Q: The target is the chemotaxis protein CheY from Idiomarinaceae: MRKVLIADDDFISLEVLKAMLANFEVSILTAMTGEEALNLAGEAPVLIFLDYEMPDMSGAEVCQELRQSDMHKNTPVIAITSHQSASEMSACREAGMNATLHKPVSPEALSELMTEYL

The starting nanobody, numbered sequentially along its chain, is: EVQLVESGGGLVQPGGSLTLSCAASGSIADIELMAWYRQAPGKKRELVAGIFSSGFTIYADSVKGRFTISRDNAKNSVYLQMNSLRAEDTAVYYCAVIDFVRSIVSHWGQGTLVTVSS

Folding the sequences together gives this model.
Amino acid sequence: MRKVLIADDDFISLEVLKAMLANFEVSILTAMTGEEALNLAGEAPVLIFLDYEMPDMSGAEVCQELRQSDMHKNTPVIAITSHQSASEMSACREAGMNATLHKPVSPEALSELMTEYL
Amino acid sequence: EVQLVESGGGLVQPGGSLTLSCAASGSIADIELMAWYRQAPGKKRELVAGIFSSGFTIYADSVKGRFTISRDNAKNSVYLQMNSLRAEDTAVYYCAVIDFVRSIVSHWGQGTLVTVSS
Repeated sequence: MRKVLIADDDFISLEVLKAMLANFEVSILTAMTGEEALNLAGEAPVLIFLDYEMPDMSGAEVCQELRQSDMHKNTPVIAITSHQSASEMSACREAGMNATLHKPVSPEALSELMTEYL
Repeated sequence: EVQLVESGGGLVQPGGSLTLSCAASGSIADIELMAWYRQAPGKKRELVAGIFSSGFTIYADSVKGRFTISRDNAKNSVYLQMNSLRAEDTAVYYCAVIDFVRSIVSHWGQGTLVTVSS
């Protein structure tokens, strides 16, 4: 079964997103820090969701590290953000993230994104 | 100031069914996400099911296909129909209001105990 990685330091957001993704035929890897996300990326997820604000690393910083590996040169990486400041959006693009989702992540927005990237 | 009161818990044999009810002290029509959580002995509290104001439902993998969440805004109530119960479903079940924007549970009920045992 294809794997999807989600990373968010907020337990409630993580649990709700995991439950939304359970409506798709995927296996869910969950991380609460950027370091955990990088570790779990070794399990070859085909789609990665990263909260932009995490205590140890931003989502953009995690994506920068992912893009340095051959495994994740082209893996879709989606930013989840509460804000759309110009600096955040620029950092996401420069790190090679593929799209953004605004918090709170609606079931409809998630479904459209899953159709596009999975 | 919403108060939540659960009812319907009890002792049931494996394979049995129970319906849990959650009565709110006020209107739930404008509450975006209502949920059931559970906490088994020695484990952390976990999401079981959620229902959005739109009617969209989410379920933990462990209960999908066996449990059904519903809401009745006219009665300010949320329900959890639990079928095909297993010993691992034994837990205290809590009704919750999730403030989805702030990513917190803003209100918890006091809980109702469900014991699945032969």

A: All structures and changes in binding here are predictions, not measurements.

Q: The first round is V105→F in the binder's CDR3, where valine only grazes target I12. What happens?

A: It comes out behind in the prediction, so the starting design remains the incumbent. The variant cannot be placed reliably on the target. The ring may be too bulky here, though no contacts confirm that.

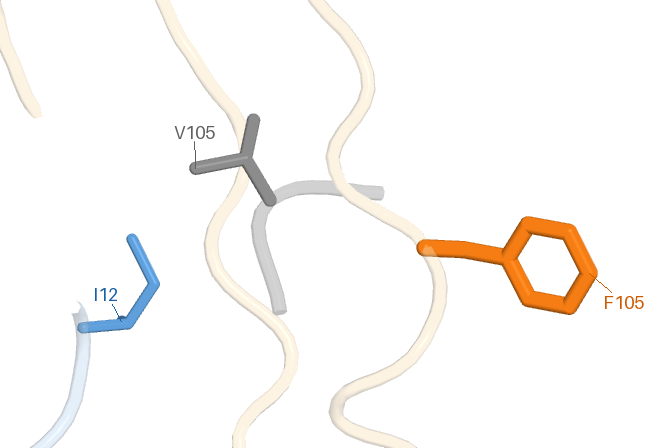
Binder V105→F overlaid on the earlier pose near target I12, with the old side chain gray, the new one orange and the target residue blue. In every panel, a dashed line is a polar contact in that particular model; the description keeps to bonds found in a majority of the models.

Q: What about S53→T in CDR2? That serine has no lasting contact with the target.

A: The prediction puts it behind, and serine stays. No dependable binding arrangement emerges, and the contacts do not explain why an extra methyl group matters.

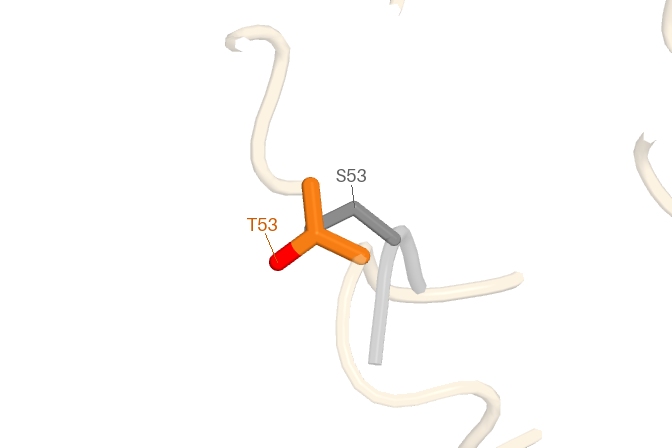
Binder S53→T, with no target residue near enough to show.

Q: In CDR3, F100 rests against target V16, M20, P104 and V105. How does F100→L fare?

A: It comes out far ahead in the prediction and becomes the incumbent. Leucine keeps only the contacts with target V16 and P104. Its flexible, branched side chain may settle between helix and loop more easily than the phenyl ring does.

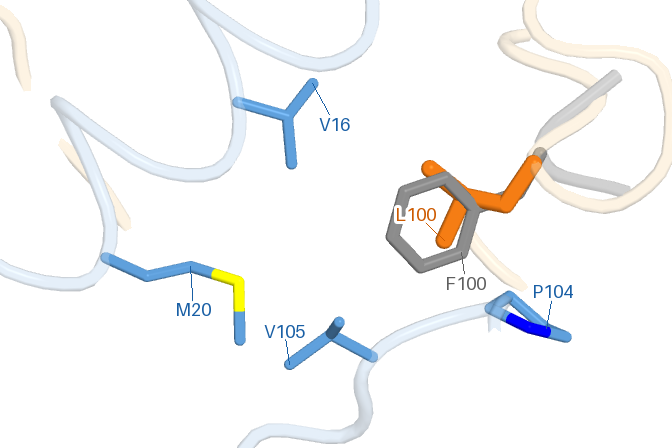
Binder F100→L among target V16, M20, P104 and V105.

Q: With L100 in place, CDR2's I58 lies against A19 and M20 on a target helix. What does I58→W do?

A: That variant falls far behind in the prediction and is dropped. Its placement is uncertain, but a large indole plausibly crowds the helix where isoleucine fits closely.

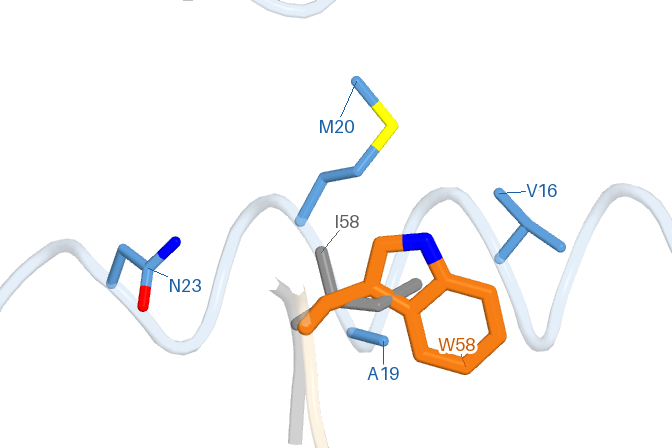
Binder I58→W beside target V16, A19, M20 and N23.

Q: And I58→S, replacing the same contact with target A19 and M20?

A: Serine also lands far behind in the prediction, with no trustworthy model of the complex. It is probably too short and polar to cover this hydrophobic patch, so isoleucine stays.

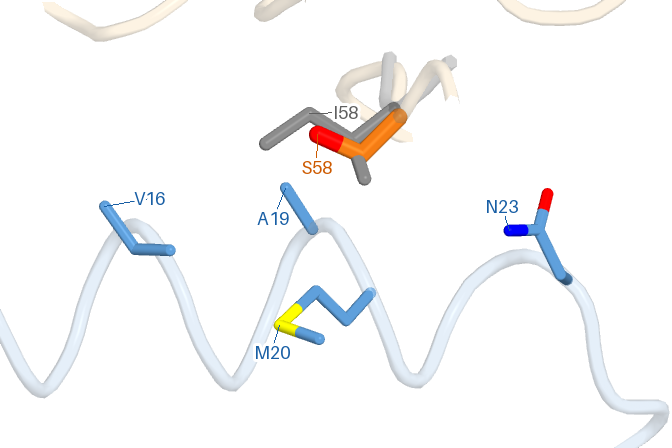
Binder I58→S beside target V16, A19, M20 and N23.

Q: Binder S103, in CDR3, hydrogen-bonds to target S13. What comes of S103→M?

A: The prediction leaves it far behind the incumbent. Methionine lies against target I12, S13 and V16, but the hydrogen bond is gone and binder L100 loses its contact with V16. The new side chain may compete with L100 for the same surface.

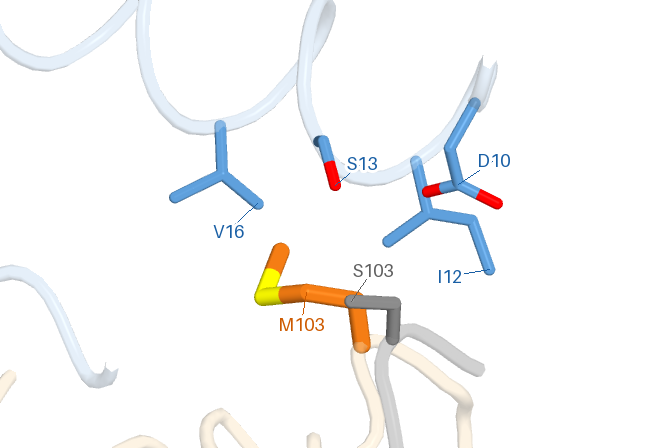
Binder S103→M with target D10, I12, S13 and V16.

Q: CDR3's V101 leans on P104 in a target loop. How does V101→W compare?

A: The two come out about level in the prediction, so valine is kept. Tryptophan meets the same proline and nothing new, which suggests that its extra surface goes unused.

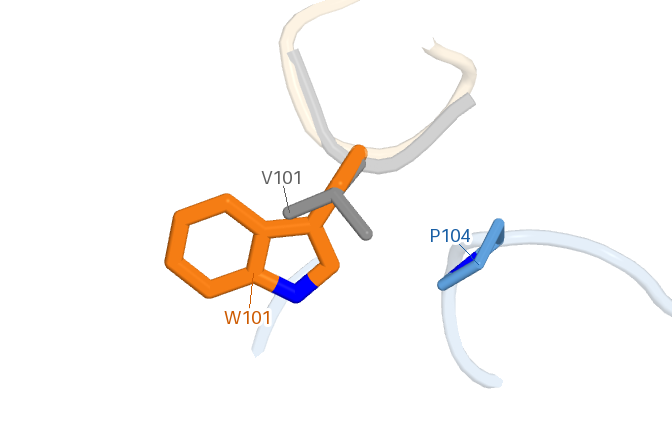
Binder V101→W next to target P104.

Q: Back at the binder serine that bonds to target S13, what about S103→R?

A: It roughly ties in the prediction, and the incumbent stands. Arginine gives up that bond and lies against target D10, close to the positive charge of target K103, while binder I58 gains contact with target V16. These gains may be offset by the lost bond and the repulsion between like charges.

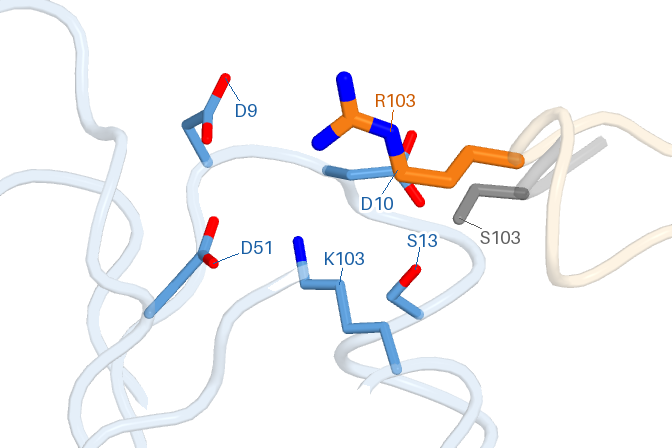
Binder S103→R with target D9, D10, S13, D51 and K103.

Q: The next edit is I58→Q, at the CDR2 isoleucine covering target A19 and M20. Where does it land?

A: Far behind in the prediction, so it is not carried forward. No convincing bound arrangement appears. A polar amide is probably a poor partner for these nonpolar side chains, and together with serine and tryptophan it suggests that both size and hydrophobicity matter here.

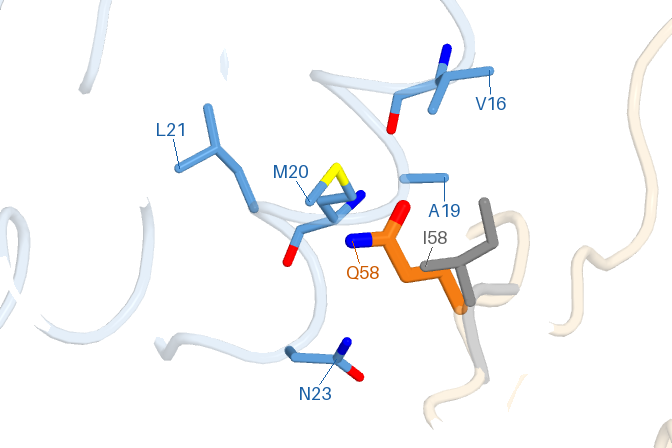
Binder I58→Q overlaid on the earlier pose, with target V16, A19, M20, L21 and N23.

Q: I104 in CDR3 just brushes target I12. Does I104→L change anything?

A: The prediction is essentially unchanged, and isoleucine remains. Leucine brushes I12 just as lightly, so moving the side chain's branch seems to matter little at this edge of the interface.

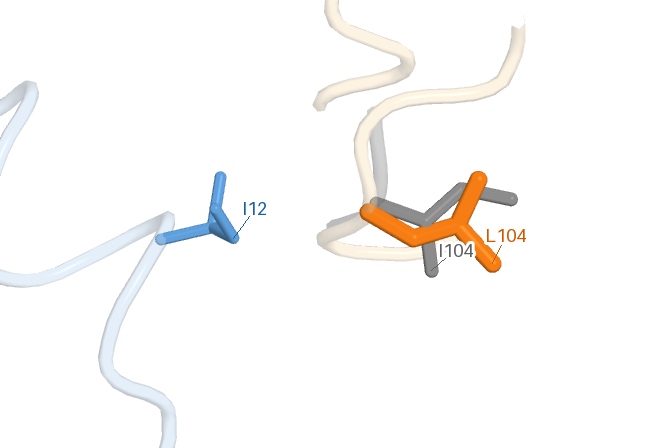
Binder I104→L near target I12.

Q: What about S54→N in CDR2, where serine scarcely reaches target E108?

A: It comes out about even in the prediction and is not adopted. Asparagine does form a hydrogen bond to E108. That bond may simply replace ones both groups would otherwise make with water, leaving little net benefit.

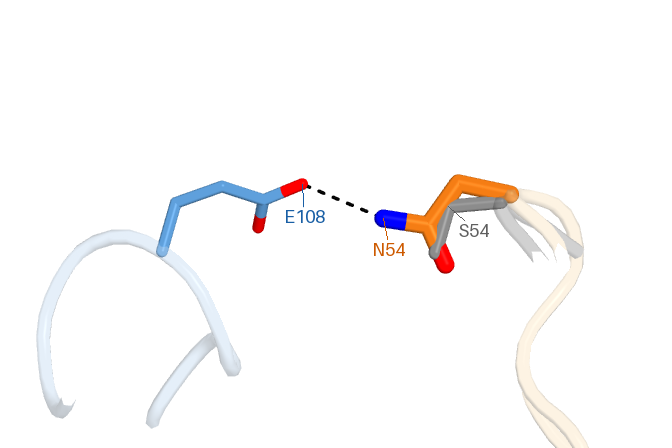
Binder S54→N near target E108.

Q: Also in CDR2, F52 sits against target M20 and P107. How does F52→V do?

A: Valine drops far behind in the prediction, so phenylalanine stays. The variant has no well-defined position on the target. The ring spans residues from separate helices, and valine is probably too short to bridge them.

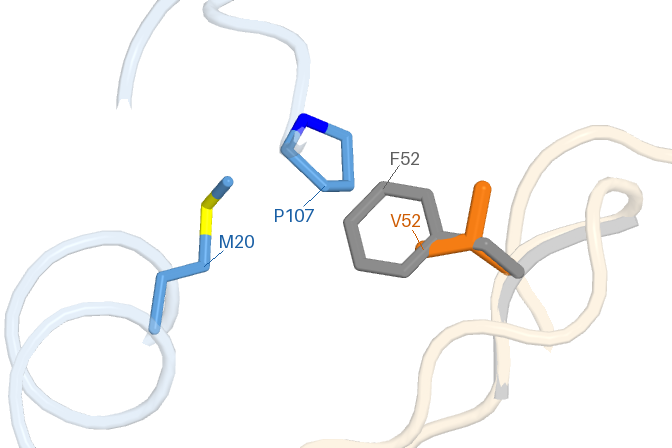
Binder F52→V overlaid on the earlier pose, with target M20 and P107.

Q: In CDR1, L33 touches target V16. What follows from L33→V?

A: This one finishes far behind in the prediction, and leucine is retained. Valine makes no stable contact with the target. Although it is also hydrophobic, it is a carbon shorter and apparently cannot reach V16.

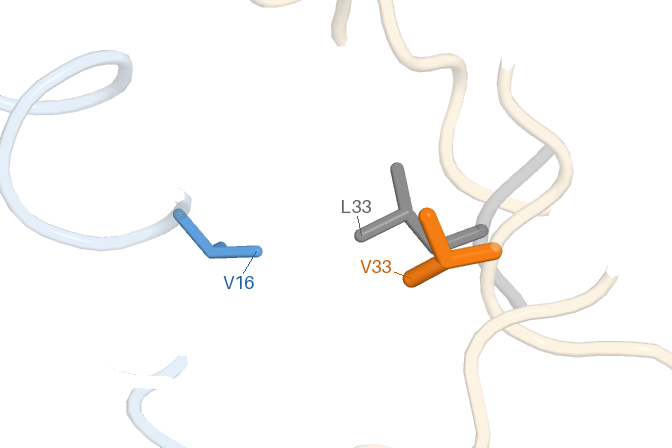
Binder L33→V near target V16.

Q: How about S103→K, again replacing the CDR3 serine that bonds to target S13?

A: It comes out neither ahead nor behind in the prediction, so serine stays. The binder's new lysine lies against target D10 and near the target's own K103. As with arginine, attraction to the acid may be balanced by the neighboring positive charge and the lost hydrogen bond.

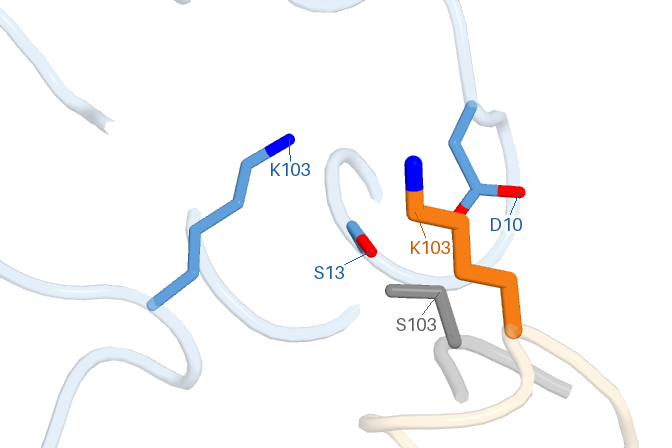
Binder S103→K with target D10, S13 and K103.

Q: The incumbent's L100 contacts target V16 and P104. What does L100→W bring?

A: Tryptophan comes out ahead in the prediction, making this the new incumbent. It keeps both contacts, adds target S13 and L17, and hydrogen-bonds to the backbone of target V105. Binder I58 also regains target V16. The indole offers a broad packing surface plus an NH donor, which phenylalanine and leucine lack. That may explain why this ring outdoes leucine when the original phenyl ring does not.

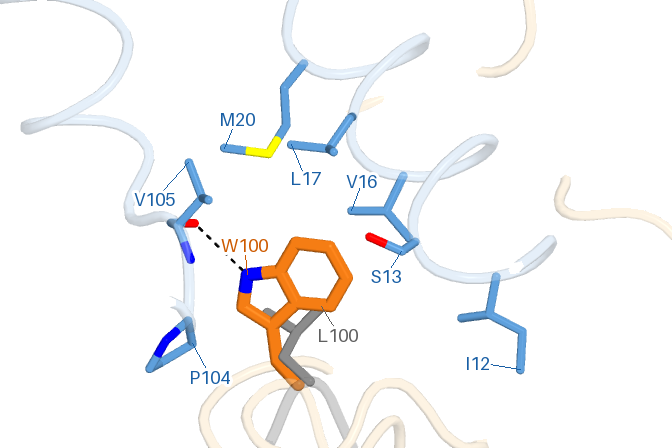
Binder L100→W among target I12, S13, V16, L17, M20, P104 and V105.

Q: And W100→V, replacing the tryptophan that touches target S13, V16, L17 and P104 and bonds to the V105 backbone?

A: The prediction places it far behind, and tryptophan stays. The complex can no longer be modelled with confidence. Valine cannot supply the side-chain hydrogen bond, and it probably lacks the reach that lets leucine or tryptophan touch both helix and loop.

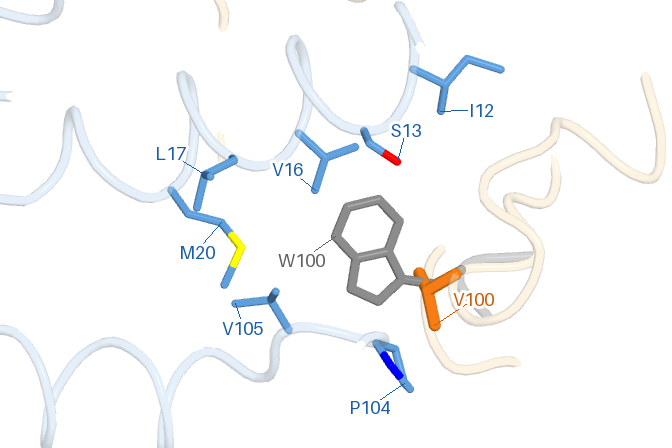
Binder W100→V among target I12, S13, V16, L17, M20, P104 and V105.

Q: Which design is best overall?

A: It is the starting nanobody with the single change F100→W, reached by way of leucine. It comes out far ahead of the start in the prediction, and its interface is modelled with moderate confidence.

Its sequence is: EVQLVESGGGLVQPGGSLTLSCAASGSIADIELMAWYRQAPGKKRELVAGIFSSGFTIYADSVKGRFTISRDNAKNSVYLQMNSLRAEDTAVYYCAVIDWVRSIVSHWGQGTLVTVSS

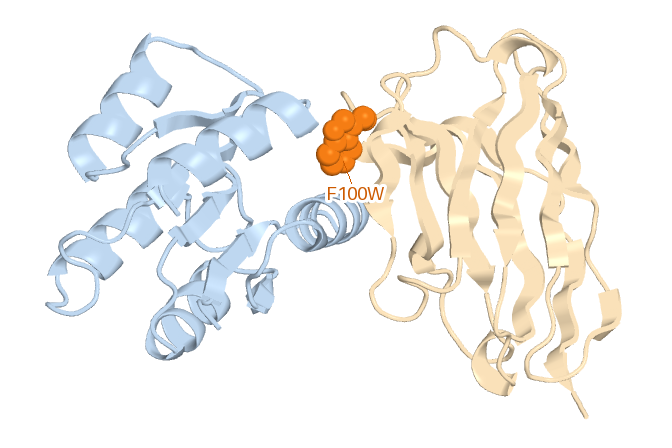
The whole final complex, with the target pale blue, the binder pale orange and the side chain from F100→W as orange spheres.

Q: So what does this target want from a binder?

A: The predictions favor well-fitted hydrophobic side chains over the target's helical V16, A19 and M20 and the nearby P104 and P107. At binder position 100 they favor tryptophan, which combines packing with a backbone hydrogen bond, followed by leucine. Among the residues compared, they prefer leucine's reach at 33, an aromatic ring at 52 and a medium-sized, nonpolar isoleucine at 58.

Around that core, binder F56 meets target P107 and binder V101 meets target P104. From the framework, L47 touches target E15 and V16 and makes a backbone hydrogen bond to E15, while K64 bonds to the backbone of target A22. No round tests binder positions 47, 56 or 64, so their preferences remain open.

The predictions argue most strongly against valine at binder positions 33, 52 or 100, bulky or polar replacements at 58, and methionine at 103. They also disfavor threonine at 53 and phenylalanine at 105. A larger ring at 101, leucine at 104, a positive charge at 103 or an added hydrogen bond at 54 brings no clear predicted gain.